Designing a minibinder for a DUF5130 family protein

The surface that the starting binder covers is the exposed edge of a β-sheet, together with the helices beside it, on a DUF5130 family protein from Nocardioidaceae. None of these binders has been made or assayed: every structure and outcome here is a computed prediction.

Target sequence: MGSMSDGFSGAQRTVIDRAIRAAETRSRFEFSVYVGELAQPSRDTARALHARLAAPTRSVLVAVDPRQRELQIVTGADVRRTLDDKSVGLVATSMHADFAAGDLVGGLSRAVTMLAEYADAPEVMYR

Starting binder, 91 residues: NVEVEEEPNMRTIRLPDGWVIRILRALPEAESPAAVRIAARALVLYEARGGNIANLERIRKDPEFRALERQVARELREAGEIEPDDFEDEQ

Predicted structure:
Amino acid sequence: MGSMSDGFSGAQRTVIDRAIRAAETRSRFEFSVYVGELAQPSRDTARALHARLAAPTRSVLVAVDPRQRELQIVTGADVRRTLDDKSVGLVATSMHADFAAGDLVGGLSRAVTMLAEYADAPEVMYR
Amino acid sequence: NVEVEEEPNMRTIRLPDGWVIRILRALPEAESPAAVRIAARALVLYEARGGNIANLERIRKDPEFRALERQVARELREAGEIEPDDFEDEQ
């Protein structure tokens, strides 16, 4: 199950929560969003946050520290069966464009949607 | 300019506006939630003490990392955050 910790308004949280719920319905994976301070070194903090999720191997964590301008996306092993690092990189680059335009909530919501779409990709290549 | 650094379990993208993006593979799967929590905390301590965390599979074999795992397991157990015997020492 996805979660969020931040200073967002109730309406903003609702937008992100709806995106998370839709993503978890669309795919067999869990998505969590964390917005707030990531103690340095932030990559270790992001991994630690991910490890505390209920089902880390099936989970994607999107962790953003807007003050330090850091974005970390952590993928569990089962998720990587259909969501490769290249696809995650494309989503992250799109998120950065949204953040640079001042749209943190929209960027997070679209990112969760895109990650779920990539993760839902069929394993149809038998050739 | 955009700078990209690739490592076995991590890709770092540094943007000209100061943003840093990291695509991280989670720690290697552990047999229990407690083991995952222990490994994650031990990794933070390992890097803080100058350890190289670029290759998580190699780190699992490092005696210093295993010692940190035992230390973390004891601390979490004493704090009531994991069950007794959730993580056993290894030789």
């Amino acid at each position: 199950m996805g979660s969020m910790s931040d200073g967002f308004s109730g309406a903003q949280r609702t937008v992100i929560d709806r995106a998370i719920r839709a993503a978890e319905t669309r795919s067999r994976f869990e998505f969590s969003v964390y917005v707030g301070e990531l103690a340095q070194p932030s990559r270790d903090t992001a991994r630690a946050l991910h490890a505390r999720l209920a089902a880390p191997t099936r989970s994607v964590l999107v962790a953003v520290d807007p003050r330090q301008r850091e974005l970390q996306i952590v993928t569990g092993a089962d998720v990587r069966r259909t969501l490769d690092d290249k696809s995650v990189g494309l989503v992250a680059t799109s998120m950065h464009a949204d953040f640079a335009a001042g749209d943190l909530v929209g960027g997070l919501s679209r990112a969760v949607t895109m990650l779920a779409e990539y993760a839902d990709a069929p394993e149809v290549m038998y050739r | 300019n955009v700078e990209v650094e690739e490592e076995p379990n991590m890709r770092t993208i540094r943007l000209p506006d100061g943003w840093v993006i990291r695509i991280l593979r989670a720690l290697p799967e552990a047999e229990s939630p407690a083991a995952v929590r222990i490994a994650a905390r031990a990794l933070v301590l390992y890097e803080a003490r100058g350890g190289n965390i670029a290759n998580l599979e190699r780190i699992r074999k490092d005696p210093e990392f295993r010692a940190l795992e035992r230390q973390v397991a004891r601390e979490l157990r004493e704090a009531g955050e994991i069950e007794p015997d959730d993580f056993e020492d290894e030789q």

The binder's third strand lies along this edge, pairing its backbone with target residues from R69 to T75. Mutations are always in the binder, and each mutant is built on and compared with the incumbent, the best design so far.

1. Q: Is L24Y worth making? A: Probably not; binding is predicted to fall sharply. Binder L24, on the pairing strand, rests against target R43, R47 and V74. Tyrosine keeps the backbone pairing but trades packing on R43 for a hydrogen bond to its backbone, while binder I23 loses touch with target D85 and G89. A rigid ring may fit this space less well than leucine does.

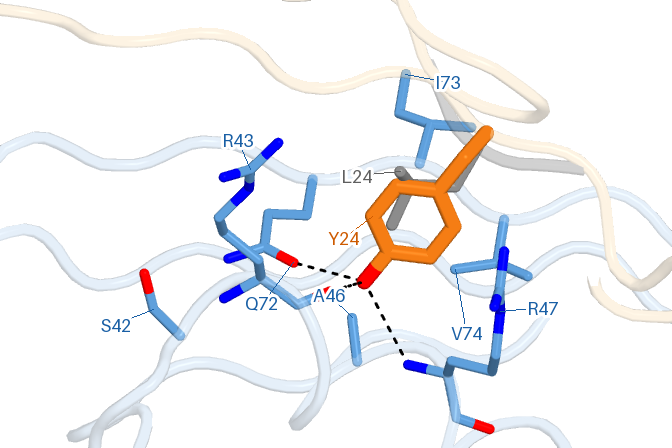
L24Y near target R43, R47 and V74, with the old side chain gray, the new one orange and target residues blue. Here and below, any dashes link polar atoms that lie close in one sampled model; the discussion ignores those that don't recur across predictions.

2. Q: The I23N mutant and the incumbent bind about equally. True or false? A: False; the mutant is predicted to bind worse. Binder I23, on the same strand, packs against target D85, V88 and G89. Asparagine hydrogen-bonds to D85 and still meets V88, but leaves G89. The new bond probably cannot repay the cost of stripping water from an amide and giving up hydrophobic surface.

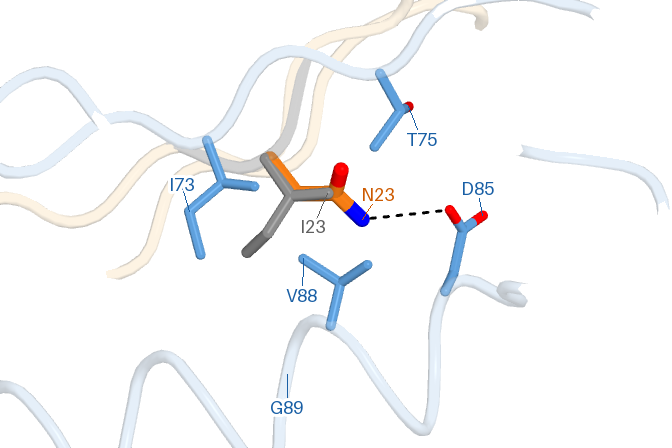
I23N beside target D85, V88 and G89.

3. Q: How does W19Q+E29N affect the thermodynamic favourability of binding? A: It drops steeply in the prediction, and the mutant has no reliable pose. Binder W19 spreads its ring across target V64, R69, E70, L71, H96 and F99, whereas loop residue E29 only grazes target T57. Losing the tryptophan is the likelier cause, though the paired mutations prevent a firm assignment.

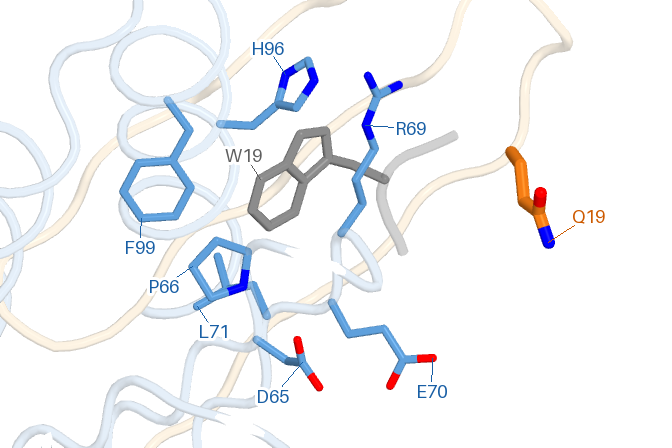
W19Q near target R69, L71, H96 and F99, with the mutant laid onto the earlier pose.

4. Q: Which binds more strongly, G18D or the incumbent? A: The incumbent is predicted to be far stronger, and the mutant cannot be placed with confidence. Binder G18 opens the pairing strand and hardly contacts target R69, so its contacts explain little. Glycine allows backbone angles that other residues resist, and the turn into this strand may need them.

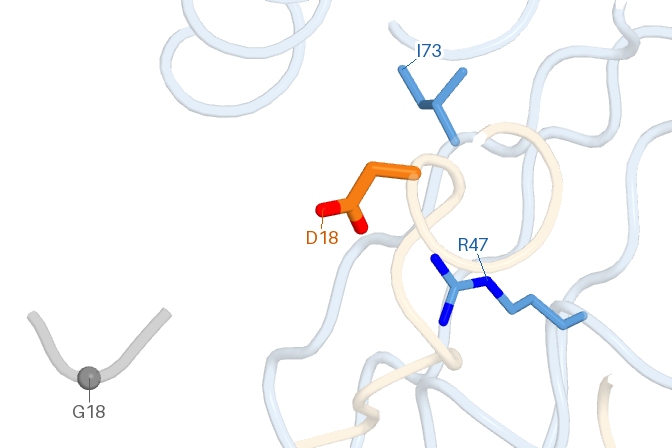
G18D, with the mutant laid onto the earlier pose and target R47 and I73 drawn.

5. Q: What happens to binding in the D17E mutant? A: It likely falls a long way, with no dependable pose computed. In the loop before the pairing strand, binder D17 hydrogen-bonds to target H96, packs against it, and bonds through its backbone to target R69. Glutamate keeps the charge but adds a methylene, which suggests that reach or loop geometry matters here.

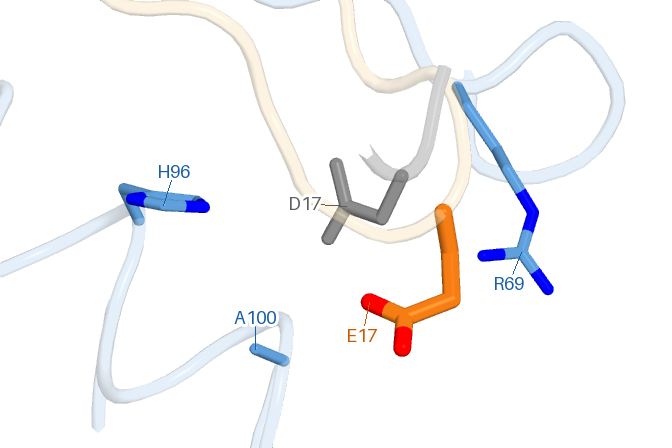
D17E beside target R69, H96 and A100.

6. Q: True or false: L15Y strengthens binding. A: True; predicted binding improves. Binder position 15, on the second strand, packs against target H96 as either residue. Binder I21 now reaches H96 too, although W19 loses target L71 and I23 loses target D85 and G89. An aromatic ring plausibly makes a better partner for the histidine. L15Y is carried forward.

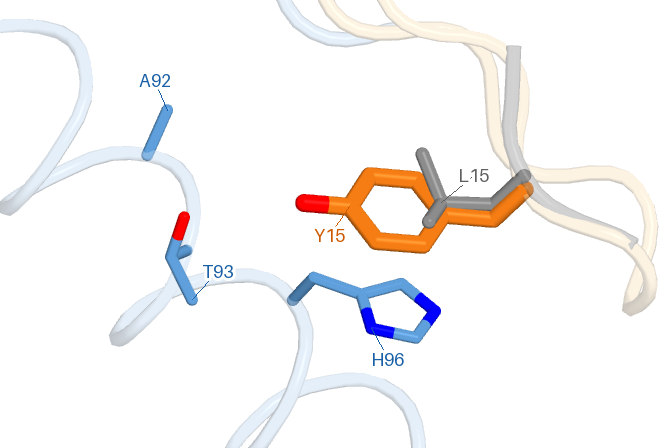
L15Y beside target A92, T93 and H96.

7. Q: Would L24F be worthwhile? A: Probably not; a large loss of binding is expected. Phenylalanine retains leucine's target partners and adds Q72, but the backbones of binder N9 and R25 lose their hydrogen bonds to target R47. Since tyrosine also fares badly here, the trouble seems to be the bulky ring, with or without a hydroxyl.

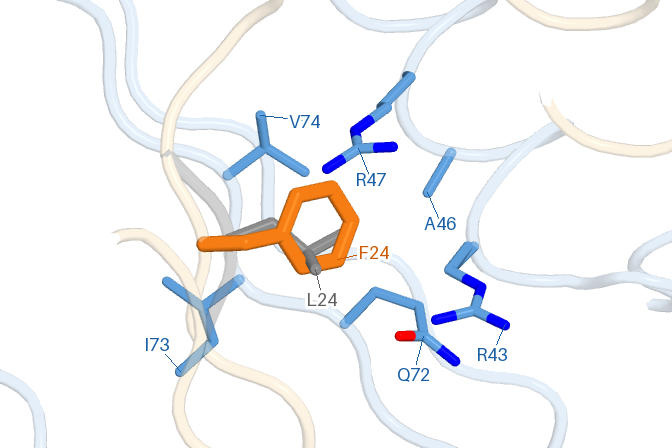
L24F among target R43, R47, Q72 and V74.

8. Q: E69K binds about as well as the incumbent. Is that so? A: Yes, the two are predicted to be about equal. Binder position 69, in the third helix, makes no lasting target contact with either charge. Elsewhere, binder R22 picks up packing on target R43, to no evident benefit. The incumbent stays.

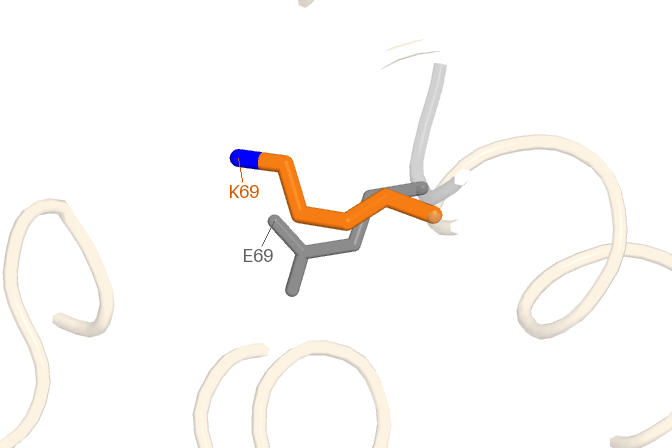
E69K, with the old binder laid onto the new pose and no target residue close enough to draw.

9. Q: What does N52I do to the thermodynamic favourability of binding? A: It is predicted to rise. Binder N52, on the fourth strand, has no stable target contact. Isoleucine packs against target F8 and R13 and pairs its backbone with target V35. The pose shifts, and new contacts include binder A30 with target R47 and binder I38 with target T45. A hydrophobic residue that favours strands appears to secure another sheet edge. N52I joins the incumbent.

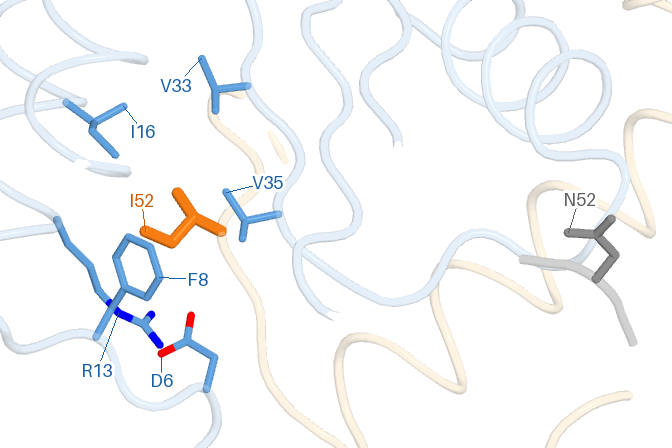
N52I near target F8, R13, I16 and V35, with the old binder laid onto the new pose.

10. Q: Rank L43Q against the incumbent: which binds more strongly? A: The incumbent, according to the prediction. Binder position 43, in the first helix, touches target L49 before and after. The pose moves, however, and binder A30, I38 and A39 lose target R47, A48 and L49, respectively. Glutamine may disturb how this helix settles against the target.

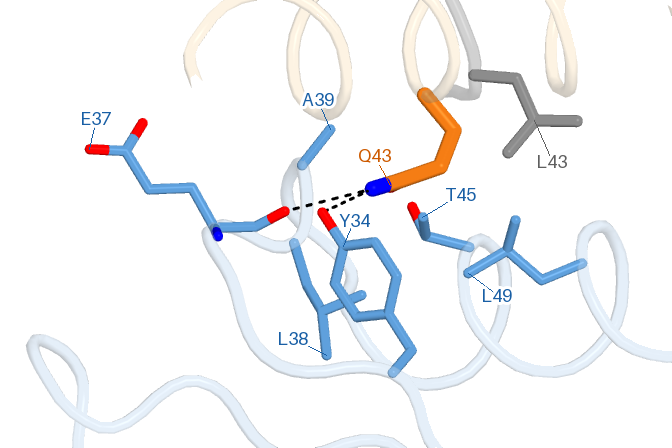
L43Q near target Y34, T45 and L49, with the old binder laid onto the new pose.

11. Q: What becomes of binding with L43S+I53F? A: It likely rises by a large margin. Serine gives up binder position 43's contact with target L49. On the fourth strand, F53 packs on target Y34 as isoleucine did, but without the backbone bond to target V33. Binder A42 gains Y34, and I52 exchanges target R13 for packing on I16 and V35. A smaller helix residue and an aromatic strand residue may let this region seat more closely, but neither can be credited alone. Both are kept.

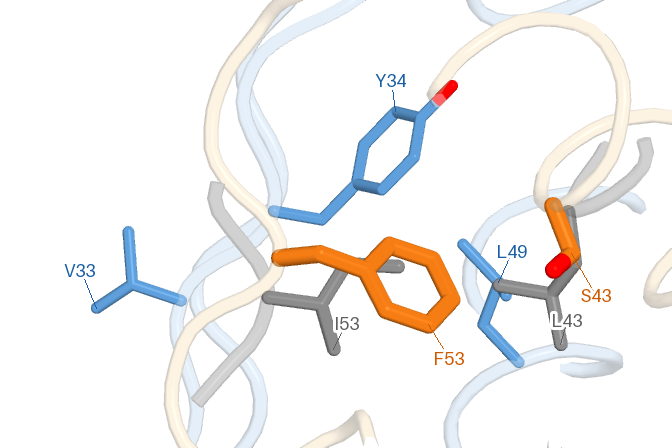
L43S+I53F near target V33, Y34 and L49.

12. Q: N9V+I23L strengthens binding: true or false? A: False; modelled binding weakens. Binder loop residue N9 has a backbone hydrogen bond to target R47, which valine merely brushes. Binder L23 keeps target V88 but swaps D85 for I73. Farther off, binder I52 loses target I16, and N55 loses target I20 and E24. Either mutation could be responsible.

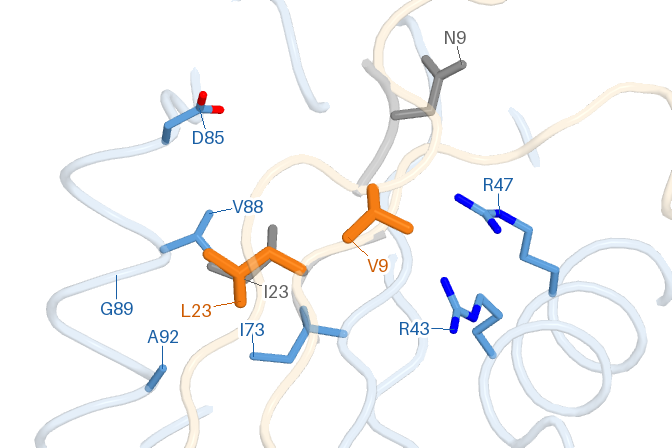
N9V+I23L near target R47, I73, D85 and V88.

13. Q: Is there anything to gain from I13L+R25K? A: Not for binding; no real change is expected. Binder I13, on the second strand, only skims target A92, and leucine makes no persistent contact. At the end of the pairing strand, K25 keeps arginine's backbone bond to target R47 and its packing on R80, but drops the salt bridge to target D85. That bridge seems dispensable, perhaps because the like-charged R80 lies so close. The incumbent stands.

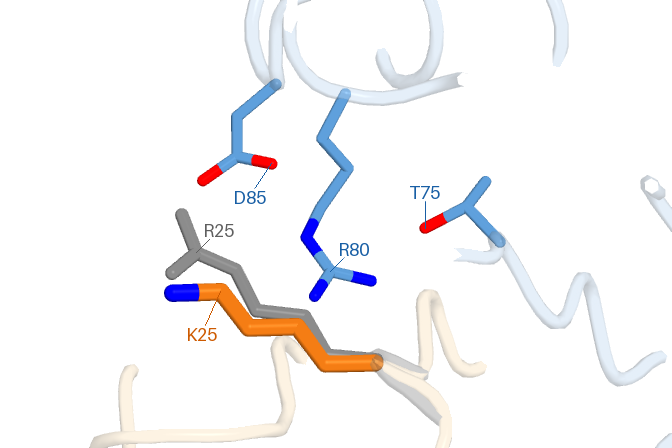
R25K beside target T75, R80 and D85.

14. Q: Suppose L27Y and the incumbent bind about equally. Does that hold? A: No; the mutant is predicted to bind far worse. Binder position 27, in the loop after the pairing strand, packs on target R47 either way. Binder A30 loses R47, I23 loses target D85 and N55 loses target I20, despite a new salt bridge from binder D62 to target R52. The ring may crowd the loop, though these contacts hardly explain so large a loss.

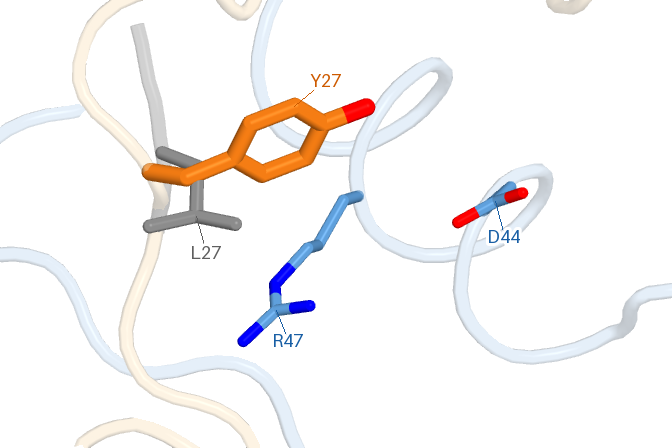
L27Y beside target D44 and R47.

15. Q: How does the thermodynamic favourability of binding respond to I52W+A54G? A: It is computed to go down. Binder W52 still meets target F8 and V35 but loses I16 and the backbone pairing with V35. Binder G54 loses alanine's pairing with target V33. New bonds from binder R60 to target A51 and R52 apparently do not compensate. An oversized ring and a flexible glycine could each loosen the fourth strand.

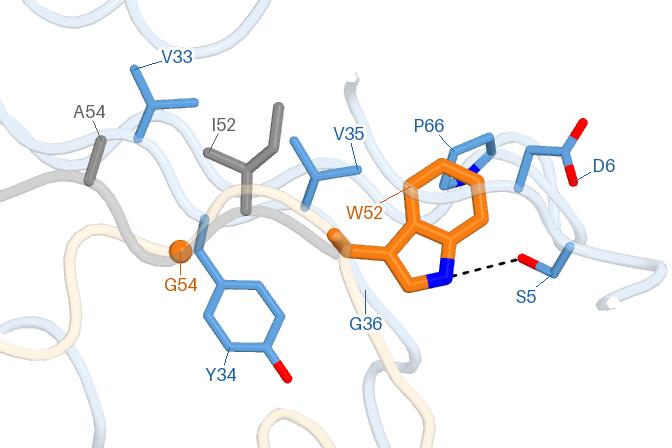
I52W+A54G near target V33, Y34 and V35.

16. Q: Between I52L and the incumbent, which is the stronger binder? A: The incumbent is predicted to be stronger. Leucine at binder position 52 keeps target F8, I16 and V35, preserves the backbone pairing, and adds target R13 and V33. These contacts do not account for the decline. Isoleucine branches at its β-carbon, which may hold the strand in shape better.

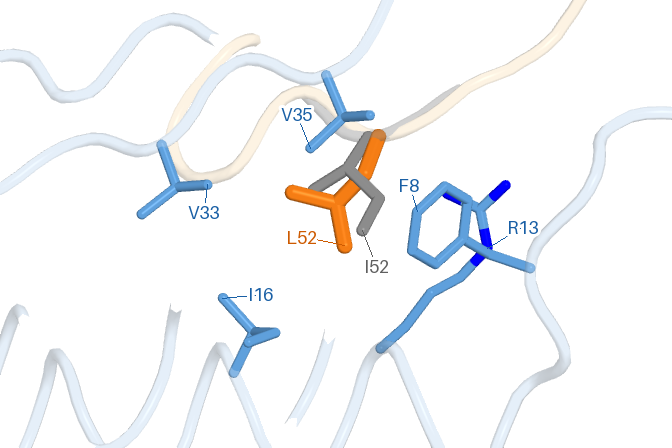
I52L among target F8, R13, I16, V33 and V35.

17. Q: Where does binding go with I21L+V36S? A: It likely stays put. On the pairing strand, binder L21 touches target L71, A92 and H96, just as isoleucine does. In the first helix, binder S36 replaces valine's packing on target R52 with a hydrogen bond, and binder D62 forms a salt bridge to that arginine. Polar contacts may offset the lost packing. Neither mutation is adopted.

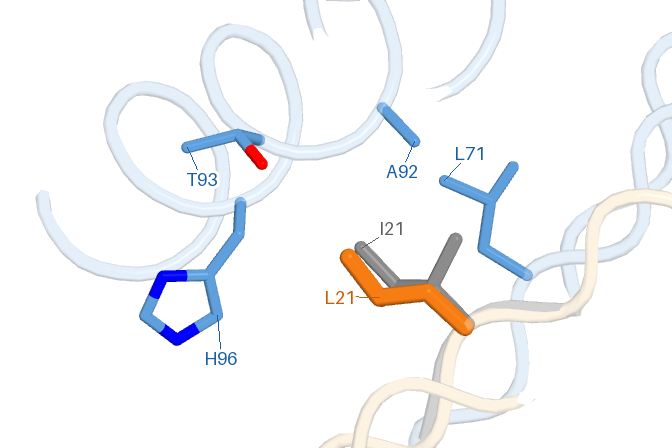
I21L beside target L71, A92 and H96.

18. Q: True or false: I38A improves binding. A: False; binding is predicted to weaken. Binder I38, in the first helix, covers target T45 and A48, while alanine reaches only T45. Binder A30 and V36 also lose target R47 and R52, among other changes. Despite a new salt bridge from binder R41 to target E37, the helix seems to need the larger hydrophobic side chain.

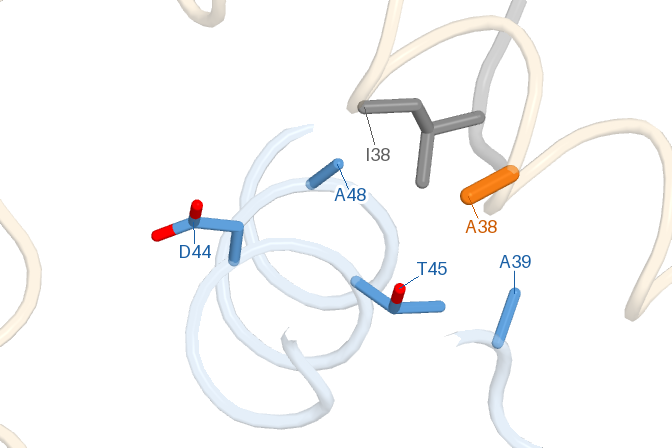
I38A near target T45 and A48.

The best design overall is the mutant from trial 11, carrying L15Y+L43S+N52I+I53F. It is predicted to bind far better than the starting design, with a confidently modelled interface.

Final binder: NVEVEEEPNMRTIRYPDGWVIRILRALPEAESPAAVRIAARASVLYEARGGIFANLERIRKDPEFRALERQVARELREAGEIEPDDFEDEQ

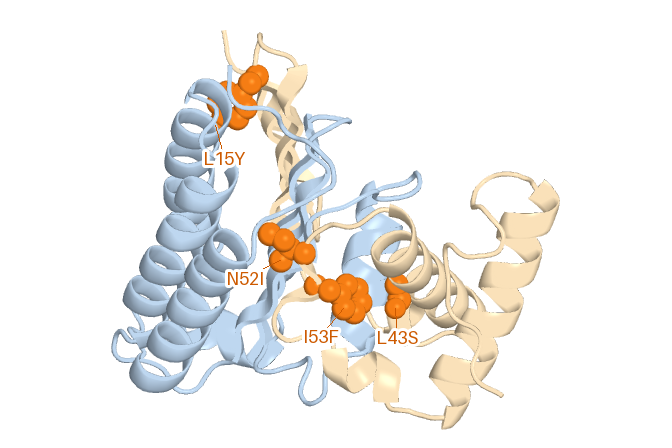
The final complex, with the target pale blue, the binder pale orange and side chains that differ from the start as orange spheres.

What does this target want from a binder? The predictions favour backbone pairing at both sheet edges: binder residues 20 to 26 along target R69 to T75, and binder I52 and A54 against target V35 and V33. At the first edge, they favour tyrosine at binder position 15 beside target H96, the short acid D17, glycine at 18 and probably the broad ring of W19. Aliphatic side chains suit binder positions 21, 23, 24 and 27.

At the second edge, the predictions favour isoleucine at binder position 52, facing target F8, I16 and V35, and the combination of S43 with F53, whose ring lies on target Y34. Between the edges, binder I38 supplies useful hydrophobic cover for target T45 and A48. Binder positions 13, 25, 36 and 69 appear to tolerate the changes tried.

The predictions argue against aromatic rings at binder positions 24 and 27, asparagine at 23, glutamine at 43 and alanine at 38. They also warn against assuming that a similar residue will serve, since D17E and I52L both lower predicted binding.